Tuning an antibody Fv against a bacterial stress-response barrel protein

The target was a bacterial protein containing a stress-response A/B barrel domain, and the sequence used may be only that domain. Its site was a mostly helical surface, approached by an antibody Fv with a heavy chain (HC) and a light chain (LC).

Target sequence: MIKHIVAWKLKEENKKENALKIKVALEDLKDFIPEIKHIEVGINLNNTSAAMDVVLYSEFDNMNDLNSYQVNPHHVKTSNFVKSVVTERKVVDYEV

Starting Fv: VH: QITLKESGPTLVKPTQTLTLTCTFSGFPLSEPELGISWIRQPPGKALEWLASIYANDVKKYNPSLKSRLTVTKDTSKNQVVLTMTNMDPVDTATYYCARLDRGAFDYWGQGTLVTVSS VL: DIQMTQSPSSLSTSVGDRVTITCRASQDDVAYVAWYQQKPGKAPKLLIYDFDNLQSGVASRFSGSGSGTDFTFTISSLQPEDVATYFCQQWSLKGITFGQGTKLEIK

Co-folded model of the target and the binder:
Amino acid sequence: MIKHIVAWKLKEENKKENALKIKVALEDLKDFIPEIKHIEVGINLNNTSAAMDVVLYSEFDNMNDLNSYQVNPHHVKTSNFVKSVVTERKVVDYEV
Amino acid sequence: QITLKESGPTLVKPTQTLTLTCTFSGFPLSEPELGISWIRQPPGKALEWLASIYANDVKKYNPSLKSRLTVTKDTSKNQVVLTMTNMDPVDTATYYCARLDRGAFDYWGQGTLVTVSS
Amino acid sequence: DIQMTQSPSSLSTSVGDRVTITCRASQDDVAYVAWYQQKPGKAPKLLIYDFDNLQSGVASRFSGSGSGTDFTFTISSLQPEDVATYFCQQWSLKGITFGQGTKLEIK
Repeated sequence: MIKHIVAWKLKEENKKENALKIKVALEDLKDFIPEIKHIEVGINLNNTSAAMDVVLYSEFDNMNDLNSYQVNPHHVKTSNFVKSVVTERKVVDYEV
Repeated sequence: QITLKESGPTLVKPTQTLTLTCTFSGFPLSEPELGISWIRQPPGKALEWLASIYANDVKKYNPSLKSRLTVTKDTSKNQVVLTMTNMDPVDTATYYCARLDRGAFDYWGQGTLVTVSS
Repeated sequence: DIQMTQSPSSLSTSVGDRVTITCRASQDDVAYVAWYQQKPGKAPKLLIYDFDNLQSGVASRFSGSGSGTDFTFTISSLQPEDVATYFCQQWSLKGITFGQGTKLEIK
């Protein structure tokens, strides 16, 4: 089981609206991308200097499935939107 | 300046295996969604997508040709290689490599005509 | 596999005319549509990507529109240099396919 965790910091313009758009767009991918075993997007509640704004938690059976998810046309479209509204991206991929 | 160039044989006999190399420059193949694809065009006919390979090494193939196609890459040489088995005269076409970005082919090689004949 | 049915197959019209070319997808799960120009002996040139975005360096008389299964490419005022074959292309979970092409000529 592969865990794919991504955290973003958003641009200040339309931050609240864009966080919700990211959540809806990413969570909707479960309907199109069979490799996704679990997907969840969280919006940060606690405004500290170390805080990120939005987090993706996702699960895949193996690395091949994660890599296939990343190039799926539906994910590519969502990823391009996310890139347009964020200033920072951090990723951890690990196996359990 | 982004460039792609196809190289390989221009004449192949029926049943032989075609191997084509795409050499690209002017961009890194480092974003996972960025791909290099092979597309062919028989003389006077429509474009046909053959295969794509992405920076993260995912490979996608035209389902009607999948059993005959293999695509690989060598990132140290900026090369992508297409292998197509059991060539037939109907496979005579210009073979292009192109960069796949945001769902479209934004840069193309000049193409190489491959003739399959006895 | 999603087929792209392009029409008309050929078109002959006058400089300054508005040109419209259509593509219909056999299924409605298309994620991207692009349009290309191809001149004899040359590789295709990308004009429109992601349904309606003009590629950098492409003249503003070219445009794209549509959604679902019906997509339209328009040249607002035909120029002599626009004589070419035009292709649509889709990308979906089922792969990448091209339209059969439209050969555009000037009367």

All structures and effects on binding were computed predictions, with nothing measured. Numbering runs sequentially along each chain, and residues without an HC or LC label belong to the target.

In the starting model, HC CDR2 lay against N67 and V71, while HC E31 and HC E33 formed salt bridges with K83. The LC covered P73, V76, K77 and N80.

The first step paired HC V58L with LC S92D. The valine rested on N67 and V71, and the serine, in LC CDR3, grazed P73. The pair ranked worse than the start, which remained the baseline. The leucine kept V71 but traded N67 for S68, and the aspartate stayed marginal. Either could have been responsible.

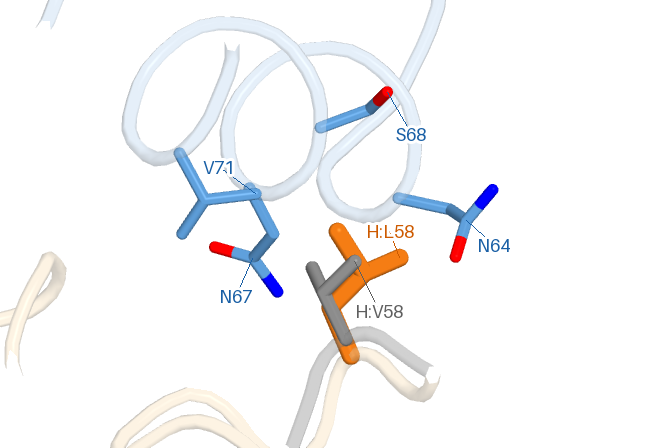
HC V58L beside N67, S68 and V71, with the old side chain gray, the new one orange and target residues blue. Here and below, any dashes link polar atoms that lie close in one sampled model; the text counts only contacts that most of the models share.

LC F51Y added a hydroxyl to a CDR2 ring that only brushed K77. Predicted affinity was essentially unchanged, and the change was dropped. The tyrosine was equally peripheral, apparently offering its hydroxyl no partner.

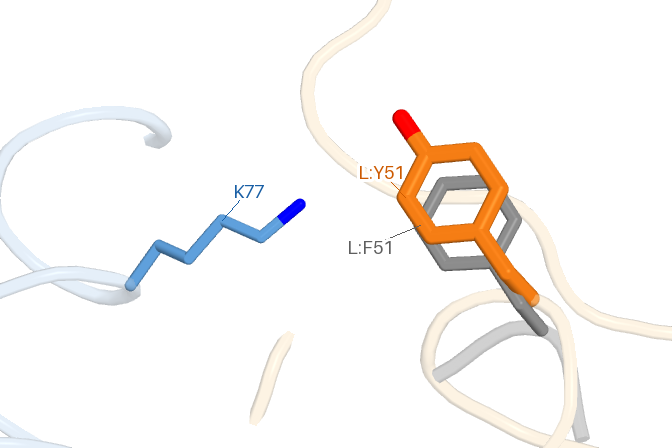
LC F51Y near K77.

Next, LC D29L replaced a CDR1 aspartate at the fringe of H74. This ranked better and became the baseline. The leucine's backbone hydrogen-bonded to H74, while LC A31 gained contact with H74 and LC Y32 with P73. That suggested a resettling of the loop more than a hydrophobic contribution from leucine.

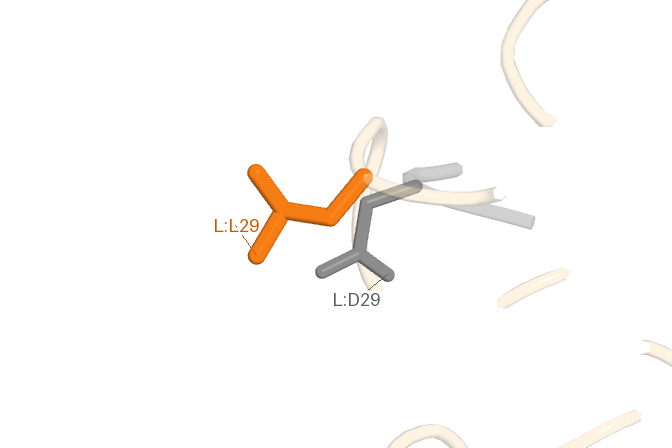
LC D29L, with no target residue near enough to be drawn.

HC N56Q and LC W91G came together. The asparagine lay against N67 and hydrogen-bonded to its backbone, and the tryptophan covered P73 and V76. The ranking hardly moved, and neither was kept. Glutamine lost the hydrogen bond, glycine lost nearly all the packing, and some neighboring contacts lapsed. New hydrogen bonds from HC E33 to H75 and S79, with HC P32 meeting Q70, may have compensated.

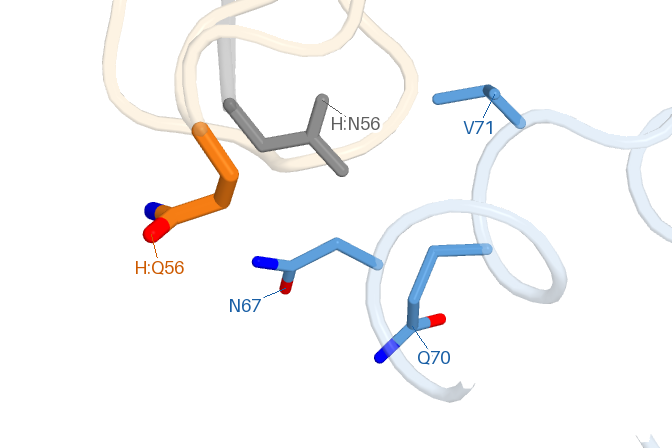
HC N56Q with N67, Q70 and V71.

In HC CDR1, P32A and E33R changed a proline that skimmed V71 and a glutamate that touched V76 and paired with K83. Predicted affinity fell, so the baseline stood. Neither new residue held a steady contact. Putting a positive charge where a lysine's partner had been was the likely cause, though losing the rigid proline could also have mattered.

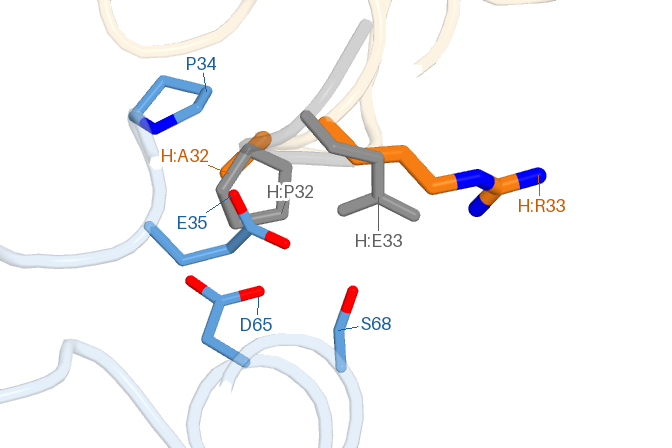
HC P32A and HC E33R near P34, E35, D65 and S68, with the old binder laid onto the new pose.

LC W91F tried a smaller ring in place of the tryptophan over P73 and V76. It ranked about level and was not adopted. Phenylalanine preserved both contacts, amid gains and losses elsewhere, so a single ring seemed sufficient for this nonpolar patch.

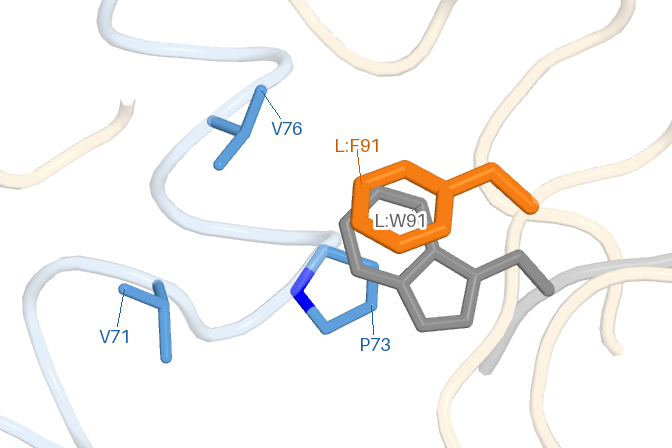
LC W91F with V71, P73 and V76.

LC S92D then returned alone, replacing the serine at the edge of P73. It was expected to reduce affinity and was discarded. The aspartate scarcely reached P73 either, so the contacts gave no explanation, but this change may have contributed to the first step's result.

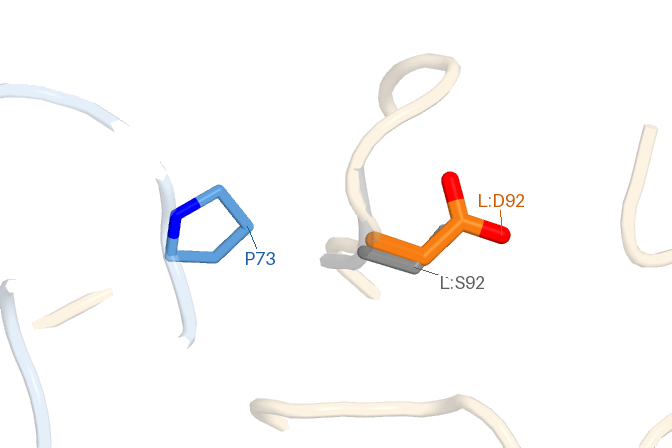
LC S92D beside P73.

HC R102E reversed the charge of a CDR3 arginine that leaned on N80. Predicted affinity rose, and the glutamate was carried forward. It made less contact with N80, so the benefit was plausibly electrostatic: a surface bearing K77 and K83 should suit an acid better than another base.

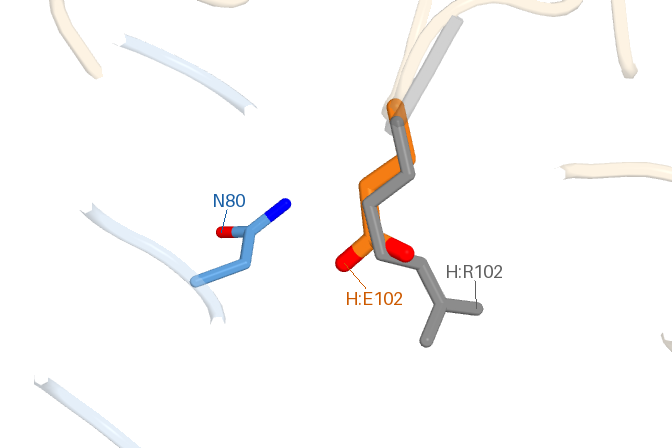
HC R102E beside N80.

The next step combined LC Y32H and LC V33L. The tyrosine spanned P73, V76 and K77, hydrogen-bonding to N80 and the K77 backbone, whereas the valine had no stable target contact. The design ranked better, and both changes entered the baseline. Histidine kept the packing and hydrogen-bonded to the P73 backbone instead, while leucine stayed off the target.

Elsewhere, HC P32 met Q70, HC E33 bonded to S79, and the HC E102 backbone bonded to N80. HC V58 and HC K60 let go of S68, and LC L29 lost its bond to H74. The smaller ring may have let the Fv reseat, although an indirect effect of the leucine could not be excluded.

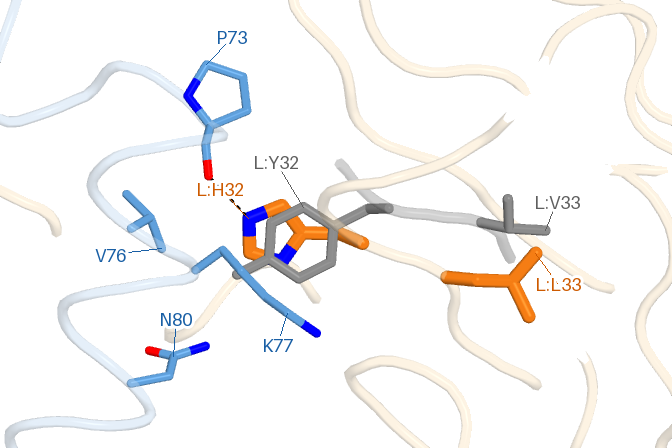
LC Y32H and LC V33L with P73, V76, K77 and N80.

LC S92R put a long, basic side chain in place of the serine bordering P73. Predicted affinity fell sharply, and serine stayed. Arginine added no contact, and its neighbor LC L93 lost the hold it had by then on P73 and H74. Since both charges had fared poorly, this position probably needed a small, neutral residue to preserve the loop's shape.

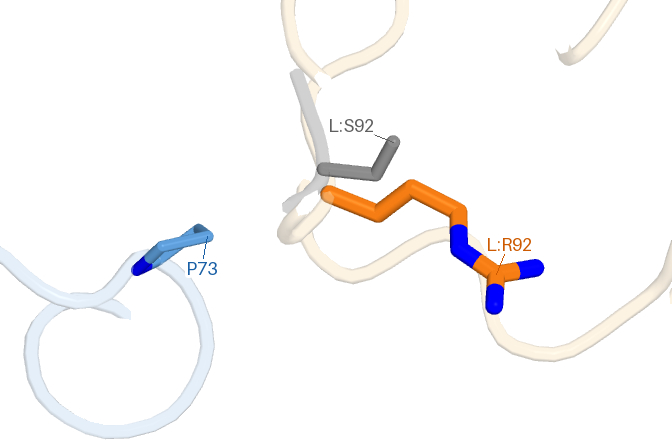
LC S92R beside P73.

LC H32V exchanged the histidine lying across P73, V76 and K77 for a short, branched residue. It ranked far worse and was rejected. Valine reached only K77 and lost the bond to the P73 backbone. Histidine and tyrosine both offered a broad ring with a polar group, which seemed to be what this spot favored.

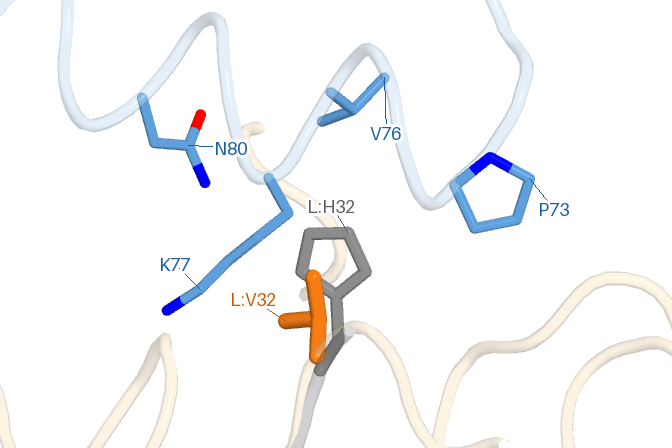
LC H32V with P73, V76, K77 and N80.

HC Y54M, replacing the tyrosine on V71, was tried with LC S92R at the margin of P73. The combination was expected to reduce affinity greatly and was set aside. No reliable pose emerged from which to read contacts. The arginine had already been very damaging alone, leaving methionine's effect unknown.

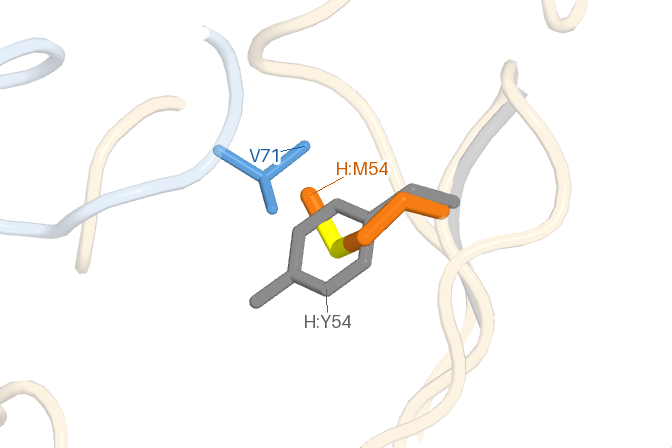
HC Y54M near V71, with the variant laid onto the earlier design's pose.

LC W91L and LC S92N altered adjacent residues, the tryptophan on P73 and V76 and the serine just reaching P73. This ranked far below the baseline, which was retained. The Fv could not be placed with confidence. Because LC position 91 had tolerated even glycine in an earlier pairing, suspicion fell on the asparagine, though it was never isolated.

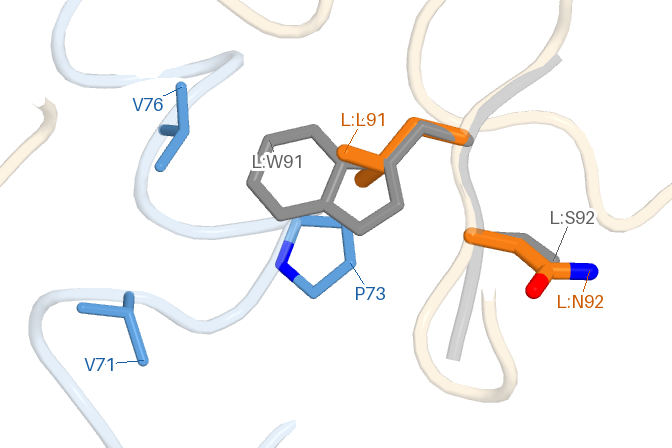
LC W91L and LC S92N near V71, P73 and V76, with the variant laid onto the earlier design's pose.

Another step joined HC N56D to LC L93V. The asparagine bonded to the N67 backbone, and the leucine sat against P73 and H74. Predicted affinity dropped steeply, and neither was kept. The pose was again uncertain. Aspartate lacks asparagine's hydrogen-bond donor and valine has less reach than leucine, so either might have loosened the interface.

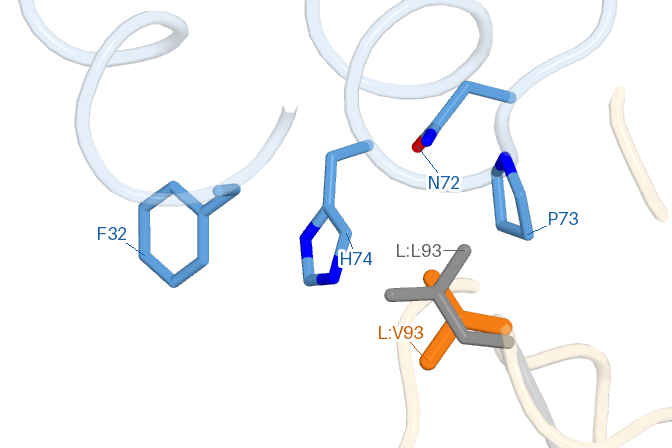
LC L93V near F32, N72, P73 and H74, with the variant laid onto the earlier design's pose.

HC K60H came with LC L29D, which restored the original aspartate. By then neither the lysine nor the leucine touched the target consistently. The pair was expected to enhance affinity and became the baseline. Histidine settled against V71, while aspartate only skirted H74. The added packing may have helped, as may a more negative Fv facing the site's lysines, but the two changes were not separated.

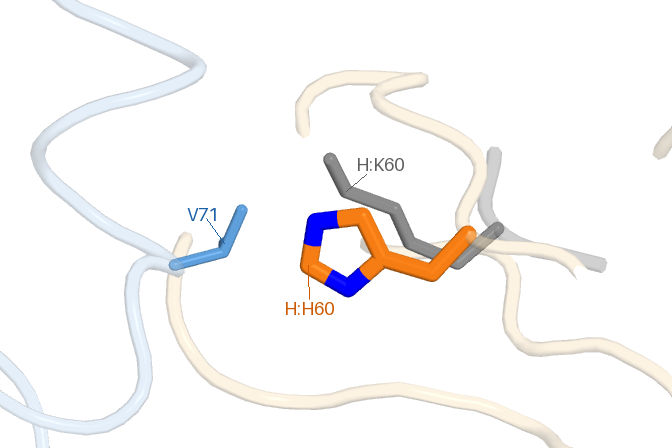
HC K60H beside V71.

HC Y54I and HC E102Q replaced the tyrosine on V71 and the glutamate that touched N80 and bonded to it through its own backbone. The result ranked far worse, leaving the baseline in place. Both new residues kept those contacts, and only the contact of HC P32 with Q70 disappeared, which hardly explained so large a fall. Loss of the ring, the negative charge or both may have been responsible.

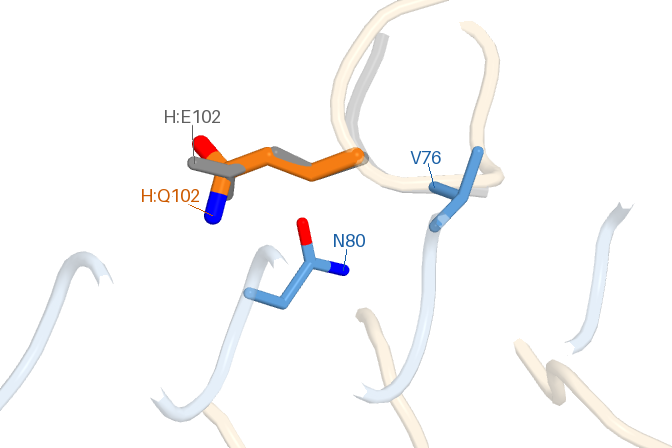
HC E102Q with V76 and N80.

The best design carried HC K60H, HC R102E, LC Y32H and LC V33L. It ranked far better than the start, and its interface was predicted with confidence.

Final Fv: VH: QITLKESGPTLVKPTQTLTLTCTFSGFPLSEPELGISWIRQPPGKALEWLASIYANDVKHYNPSLKSRLTVTKDTSKNQVVLTMTNMDPVDTATYYCARLDEGAFDYWGQGTLVTVSS VL: DIQMTQSPSSLSTSVGDRVTITCRASQDDVAHLAWYQQKPGKAPKLLIYDFDNLQSGVASRFSGSGSGTDFTFTISSLQPEDVATYFCQQWSLKGITFGQGTKLEIK

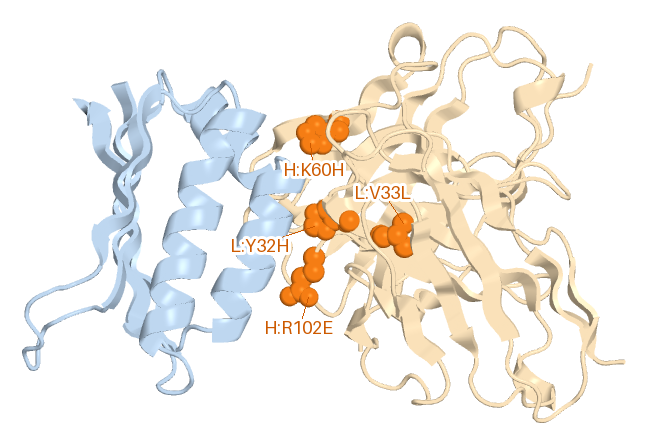
The final complex, with the target pale blue, the binder pale orange and side chains that differ from the start as orange spheres.

Overall, the predictions favored a binder that covered the nonpolar V71, P73 and V76 and surrounded them with polar contacts. HC Y54, HC V58 and HC H60 gathered on V71, with the amide of HC N56 holding the N67 backbone and HC P32 against Q70. Around P73, the clearest preference was for a hydrogen-bonding ring at LC position 32, supported by LC A31, LC L93 and tryptophan or phenylalanine at LC position 91. Acids suited the end bearing K77 and K83, where HC E33 engaged H75, S79 and K83, and HC E102 and LC D50 met N80.

The predictions argued against arginine at HC position 102, valine at LC position 32, and larger or charged replacements for LC S92, however slight its contact looked. Paired changes also suggested, less firmly, avoiding a base at HC position 33 and preserving HC Y54, HC N56 and LC L93.